Side-chain swaps in a minibinder against an ECF sigma factor

A site that mixes oily and charged side chains poses a double problem: a binder must cover the nonpolar surface while placing its own polar groups among acids and bases. The target here, a bacterial RNA polymerase sigma-70 factor of the ECF subfamily, presents such a site, built from helices and loops.

The target sequence is: MRIVTQIDTLSDAQLAQRALGGDRAAFGCLLGRHYDLMYRAAYRWSGRRADAEDVAQDVCIRLPRALRSWSGKGRFETWLYKVVLNAARDQGRKLARDGKLREAWANEPAPDPGCDDEAATRLWEAVRQLPPKQRMAVTLVYGEGVSHAEAAEAMDCAEATVSYHVHAARARLKTLMEEEAA

The starting design, a helical minibinder of 91 residues, is: MEERILRYLRKLIRKMEREGKPGYEAIFIFFAVAVERSARKGREFLAEDLKSLLGEIKLFIKDLRKDGEEKIAKQAEKLYEIVKEVYEEVR

All structures and binding effects described here come from computation, with none measured at the bench. Each candidate is made from the best design so far, called the reference, and compared with it.

The Glu17→Arg variant is predicted to bind the target better than the starting design. Position 17 lies in the binder's first helix, and neither side chain keeps a steady contact with the target, so contacts do not explain the gain. Reversing the charge may suit the acidic stretch around target Asp116, since charges act at a distance. This candidate becomes the reference.

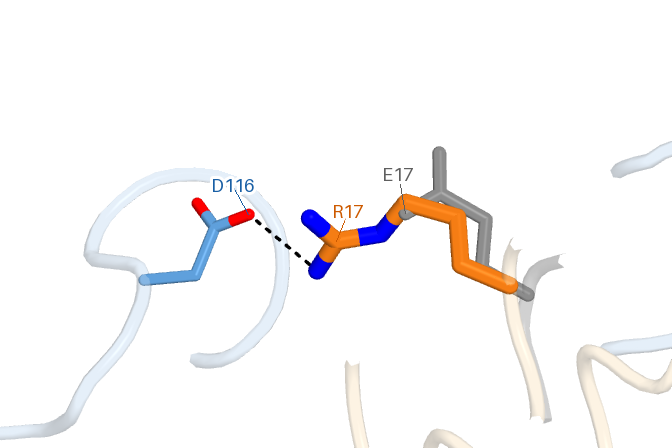
Glu17→Arg near target Asp116, with the old side chain in gray, the new one in orange and the target residue in blue. Each close-up shows one of several predicted models, with close polar atoms joined by dashes; the discussion ignores those that don't recur across predictions.

Once Phe31→Leu is introduced, the binder is expected to hold neither more tightly nor more weakly. In the binder's second helix, the phenylalanine ring rests against target Tyr142, which the smaller leucine only grazes. Binder Glu56 also loses its packing against target His148. The aromatic ring seems dispensable here, but removing it gains nothing, and Phe31 stays.

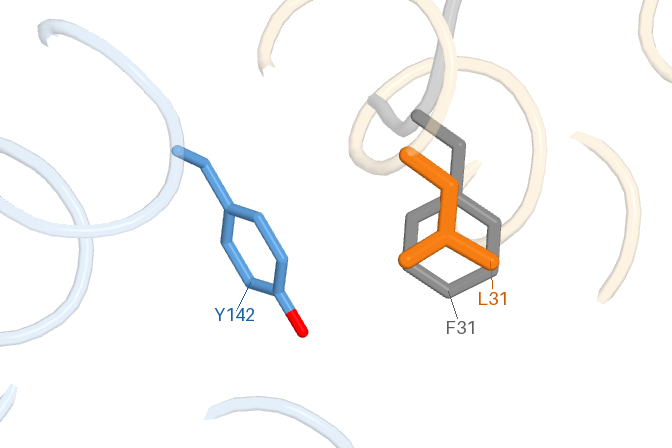
Phe31→Leu beside target Tyr142.

The computed affinity with Arg10→Met roughly equals that of the reference. This first-helix position makes no lasting target contact as either a charged arginine or a nonpolar methionine, which probably explains the indifference. Arg10 is retained.

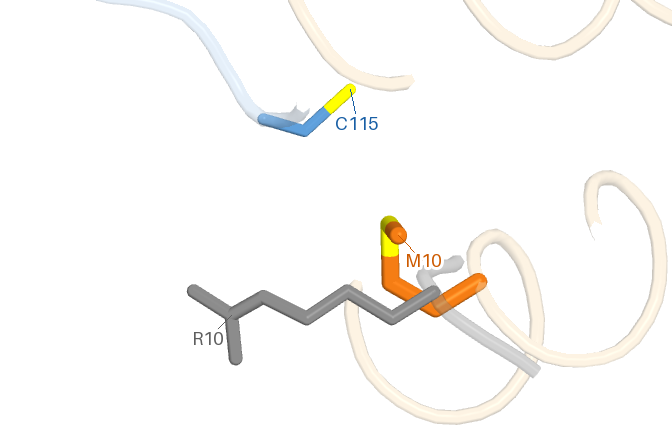
Position 10 in the Arg10→Met swap, shown with target Cys115.

From what the model says, Phe45→Tyr likely has little effect on binding. Either ring, projecting from the binder's third helix, lies against Arg75 in a target loop. The added hydroxyl finds no steady hydrogen-bond partner on the target, and the reference keeps Phe45.

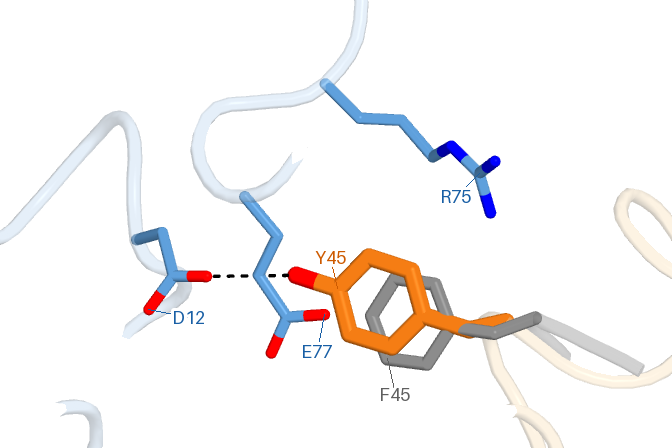
Phe45→Tyr with target Asp12, Arg75 and Glu77.

The Phe30→Leu variant is predicted to bind better. From the second helix, phenylalanine reaches across a hydrophobic patch made of target Leu123, Trp124, Val127, Val138, Tyr142 and Leu173. Leucine keeps only Leu123 and Tyr142, so the improvement comes despite a smaller footprint. One possible reading is that the rigid ring crowds the patch, whereas leucine stays nonpolar and lets the helix settle more comfortably. Leu30 is carried forward.

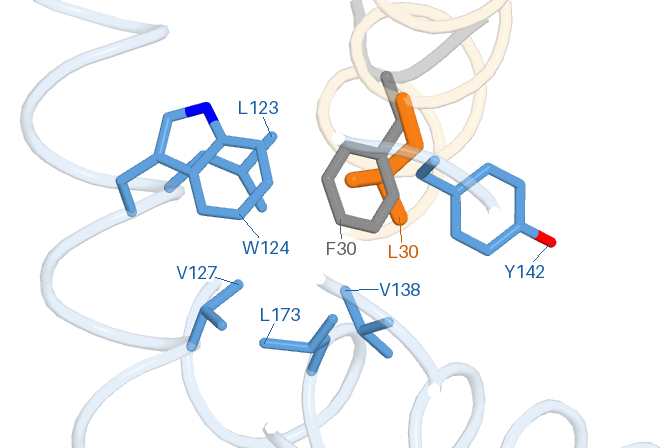
Phe30→Leu among target Leu123, Trp124, Val127, Val138, Tyr142 and Leu173.

Once Asp49→Asn is introduced, the design becomes a far tighter binder in the model. The aspartate, in the third helix, sits close to another negative charge, target Glu150. Asparagine is about the same size but neutral, and it lightly brushes target Val141, Gly145, Val146 and Ser147. Relief of charge repulsion is the likeliest explanation, and a neutral amide is also easier to withdraw from water than a carboxylate.

Packing shifts elsewhere too. Binder Ala26 now meets target Leu123, binder Ser38 meets target Gly145, and binder Phe31 takes over from Ile27 against target Arg170. Asn49 joins the reference.

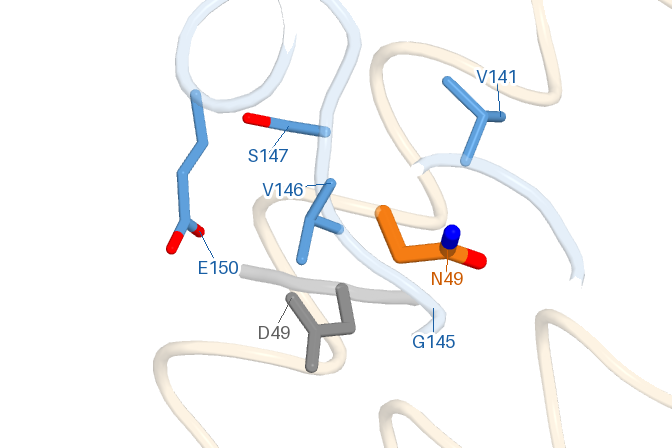
Asp49→Asn with target Val141, Gly145, Val146, Ser147 and Glu150.

The predicted affinity with Ala34→Ile trails that of the reference by a wide margin. Alanine's methyl group, on the second helix, sits against target Tyr142. Isoleucine extends to target Val141 and Gly145 as well, but binder Ala26 loses target Leu123, and binder Arg37 leaves target Arg40 and hydrogen bonds to the backbone of target Gly143. The bulky, branched side chain probably wedges into a place where the two proteins need to approach closely. Ala34 stays.

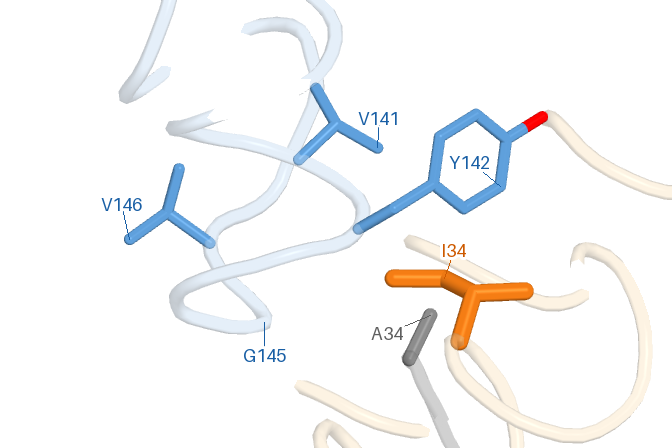
Ala34→Ile next to target Val141, Tyr142, Gly145 and Val146.

According to the model, Val33→Phe + Asn49→Ser likely leaves binding about where it is. Valine, in the second helix, only skims target Trp124 and Tyr142, while phenylalanine presses against both and against target Asp112, Cys115 and Ala120. Serine keeps position 49 neutral, with faint contacts to target Gly145 and Ser147. Among the losses are the packing of binder Phe31 on target Tyr142 and a salt bridge that binder Arg17 makes with target Asp117 in the current reference. Gains and losses may cancel, but the two swaps cannot be judged separately. Neither is kept.

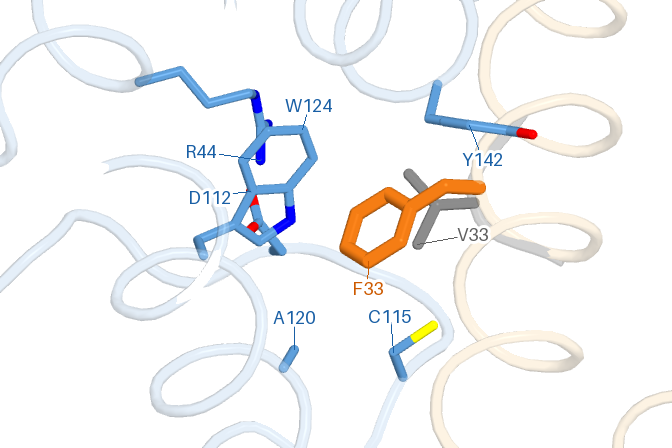
Val33→Phe with target Arg44, Asp112, Cys115, Ala120, Trp124 and Tyr142.

The Pro22→Ser + Phe45→Leu variant is expected to bind about as well as the reference. At the start of the second helix, proline's nonpolar contacts with target Met177 and Ala181 give way to a serine hydrogen bond with the Met177 backbone. Leucine at 45 still leans on target Arg75, although binder Glu44 and Glu48 lose their salt bridges to that arginine. Binder Asn49 gains a hydrogen bond to the backbone of target Gly145. The exchange looks roughly even, and the reference stands.

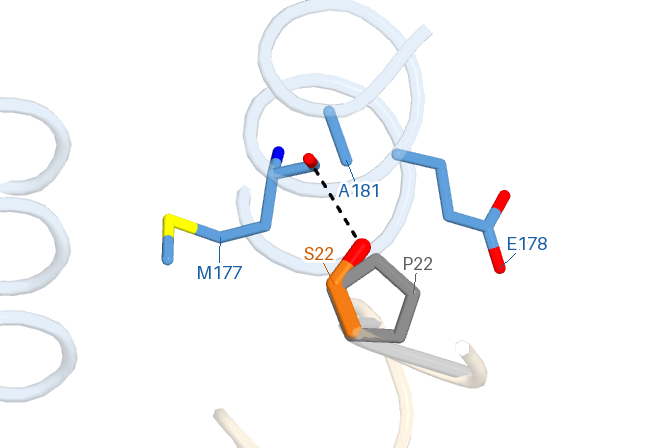
Pro22→Ser beside target Met177, Glu178 and Ala181.

With Val33→Ser + Lys41→Arg in place, the design becomes a tighter binder by prediction. Both positions are in the second helix. Serine replaces valine's glancing contacts with a hydrogen bond to the backbone of target Tyr142. Lysine hydrogen bonds to target Tyr81 and the backbone of target Glu144, whereas arginine forms salt bridges with target Glu77 and Glu150. Its broad, positively charged guanidinium group is well suited to spanning acids. Either swap or both could account for the gain, and they enter the reference together.

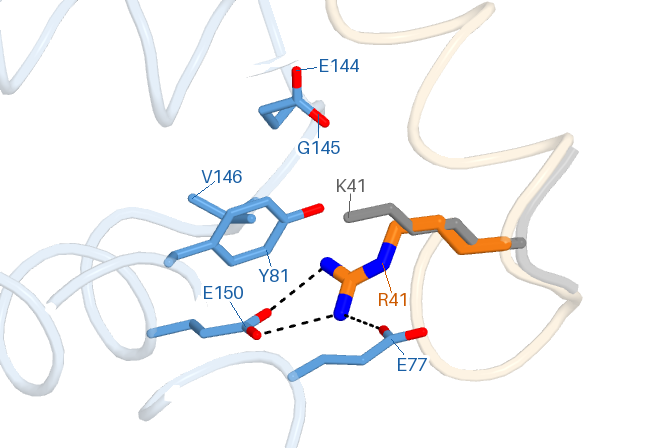
Lys41→Arg with target residues including Glu77, Tyr81, Glu144 and Glu150.

The modelled affinity with Gly23→Glu is about level with that of the reference. Glycine, early in the second helix, hardly reaches target Lys174, Met177 and Glu178. Glutamate lies against both Lys174 and Glu178, so any benefit from the added contact may be offset by placing one acid beside another. Gly23 remains.

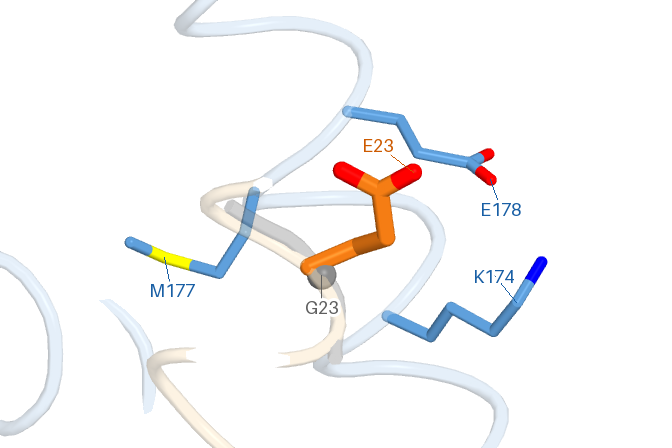
Gly23→Glu facing target Lys174, Met177 and Glu178.

The model suggests that Ile27→Gln makes little difference to binding. This second-helix isoleucine rests on target Lys174. Glutamine instead lies along target Arg170 and hydrogen bonds to its side chain and backbone, while binder Glu56 loses its packing and backbone hydrogen bond with that same arginine. New bonds probably add little when they come at the cost of existing ones. The reference keeps Ile27.

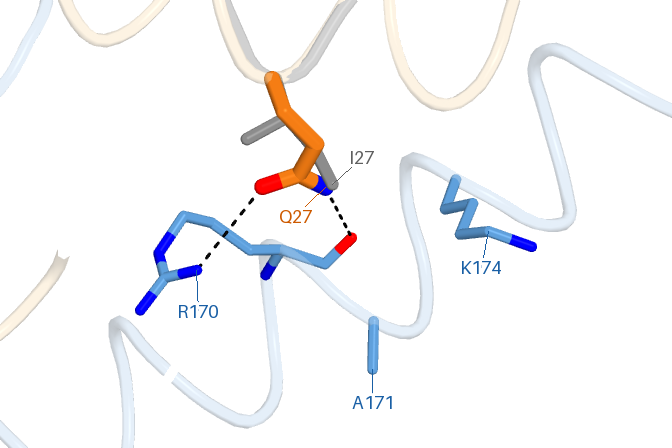
Ile27→Gln with target Arg170, Ala171 and Lys174.

The Ser52→Gln variant is predicted to bind about equally well. From the third helix, serine touches target His148 and hydrogen bonds to its backbone, while the longer glutamine bonds to its side chain. Binder Glu56 again gives up some contact with target Arg170. One hydrogen bond appears simply to replace another, and Ser52 stays.

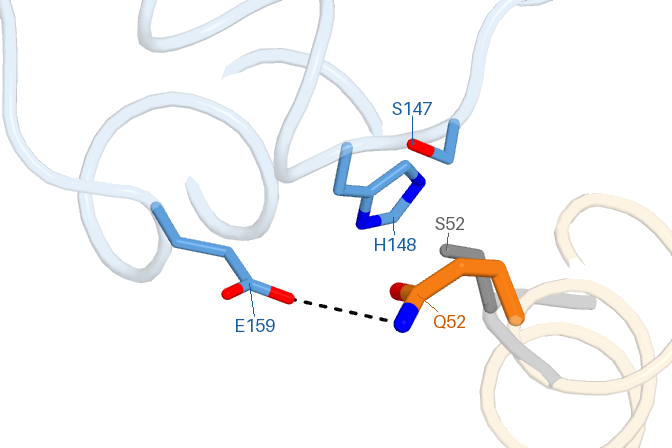
Ser52→Gln near target Ser147, His148 and Glu159.

Once Ala26→Leu + Glu48→Ser is introduced, the design is computed to be a weaker binder. In the second helix, leucine keeps alanine's contacts with target Leu123 and Met177 and adds target Leu173, but binder Ile29 loses its hold on Leu123. In the third helix, serine escapes glutamate's proximity to target Glu150 but gives up the salt bridge with target Arg75, leaving only a slight touch on target Ser147. Crowding at 26, the missing charge pair at 48, or both could be responsible. Neither swap is adopted.

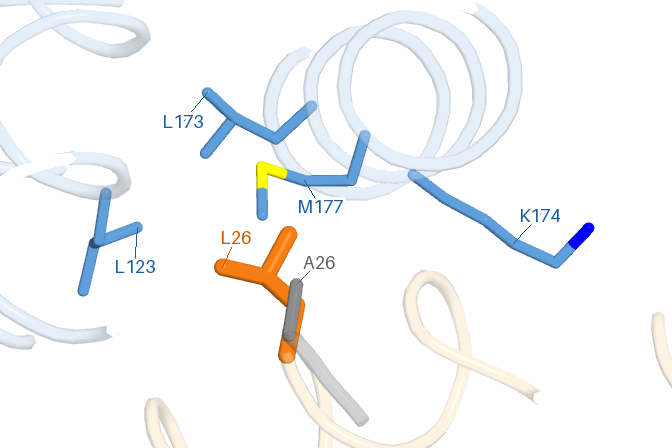
Ala26→Leu among target Leu123, Leu173, Lys174 and Met177.

The predicted affinity with Arg41→Met falls short of the reference's. Methionine is long enough to touch target Glu77, but without a charge it cannot reproduce arginine's salt bridges to target Glu77 and Glu150. Binder Arg37 also ends up near the like-charged target Arg44. This single swap suggests that positive charge matters at 41, though it does not tell us whether arginine beats lysine. Arg41 is retained.

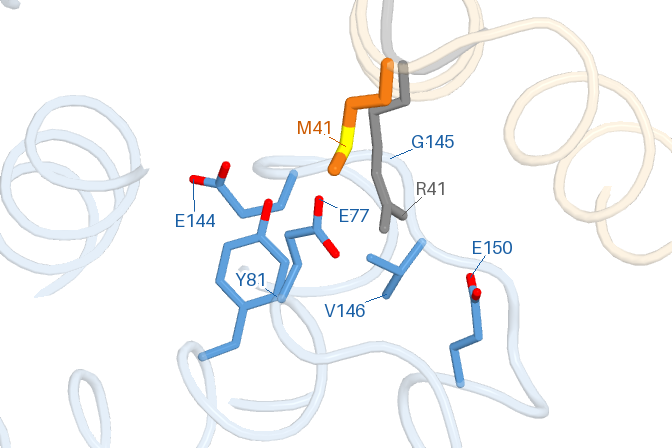
Arg41→Met with target residues including Glu77, Tyr81, Glu144 and Glu150.

From what the model says, Val90→Ala likely leaves binding unchanged. The position is in the binder's fourth helix, away from the interface, and neither side chain has a steady partner on the target. Val90 stays.

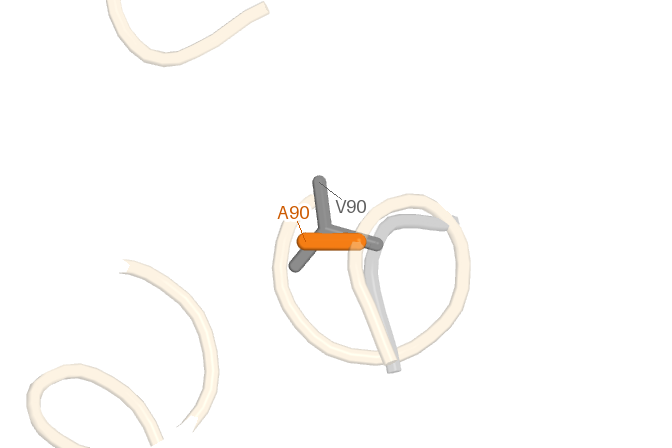
Val90→Ala, with no target residue near enough to be drawn.

The Glu36→Gln variant is expected to bind much as the reference does. Although position 36 belongs to the second helix, neither the acid nor the amide engages the target consistently. Unlike Asp49, this glutamate has no close like-charge contact with the target, which may be why neutralizing it achieves little. Glu36 is kept.

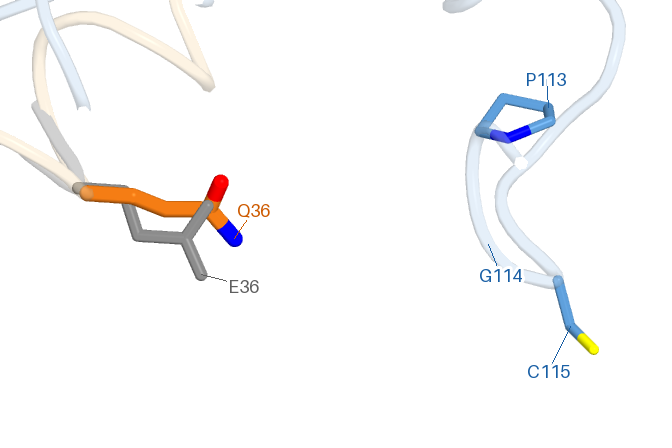
Glu36→Gln shown with target Pro113, Gly114 and Cys115.

With Asp63→Thr introduced, modelled binding becomes neither tighter nor weaker. The third-helix aspartate hydrogen bonds to target His167, which threonine only just reaches, and the backbone of binder Glu56 loses its hydrogen bond to target Arg170. These bonds seem to contribute little on balance, perhaps because water can replace them. Asp63 remains.

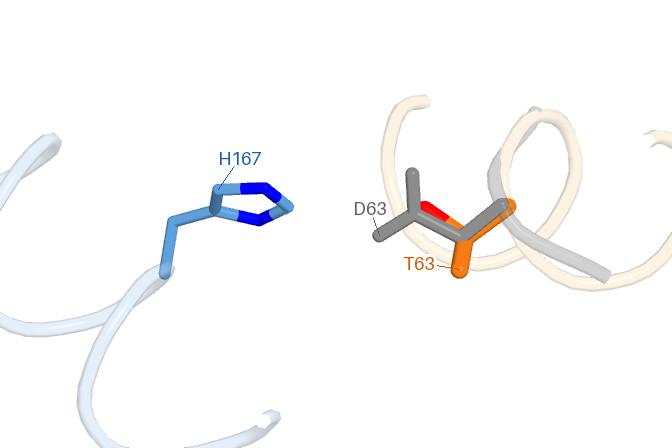
Asp63→Thr beside target His167.

The best design overall is the reference established by Val33→Ser + Lys41→Arg, which also carries Glu17→Arg, Phe30→Leu and Asp49→Asn. It is predicted to bind far better than the starting design, and its interface is modelled with confidence.

Its sequence is: MEERILRYLRKLIRKMRREGKPGYEAIFILFASAVERSARRGREFLAENLKSLLGEIKLFIKDLRKDGEEKIAKQAEKLYEIVKEVYEEVR

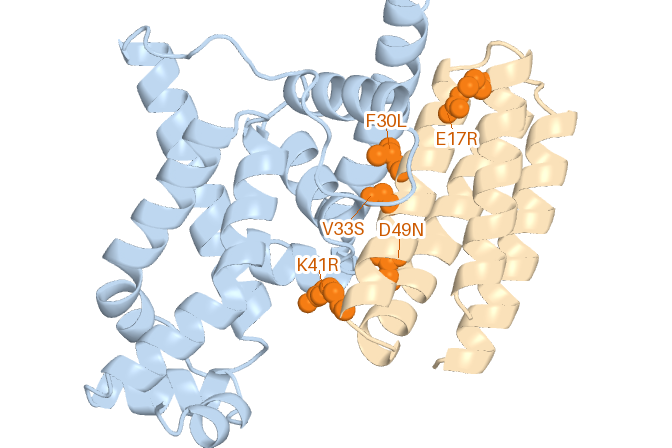
The whole final complex, with the target in pale blue, the binder in pale orange and the side chains that differ from the start as orange spheres.

For this target, the predictions favor an interface carried by the binder's second and third helices. Binder Ala26, Ile29, Leu30, Phe31 and Ala34 cover the nonpolar surface around target Leu123, Tyr142 and Met177. Fit appears to count for more than bulk: leucine is preferred to phenylalanine at 30, and alanine is strongly preferred to isoleucine at 34.

Around that patch, the predictions favor a neutral side chain at binder position 49 and a positive one at 41, both near target Glu150, along with arginine over glutamate at 17. Binder Ser33 is supported only in combination with Arg41. Binder Glu44, Phe45 and Glu48 engage target Arg75, and binder Glu56, itself never swapped, links target Tyr142, His148 and Arg170. Binder positions 23, 27, 31, 45, 52 and 63 tolerate the alternatives tried. The things to avoid, on these predictions, are an acid at 49, a bulky side chain at 34, loss of the charge at 41, and enlarging 26 while removing the acid at 48.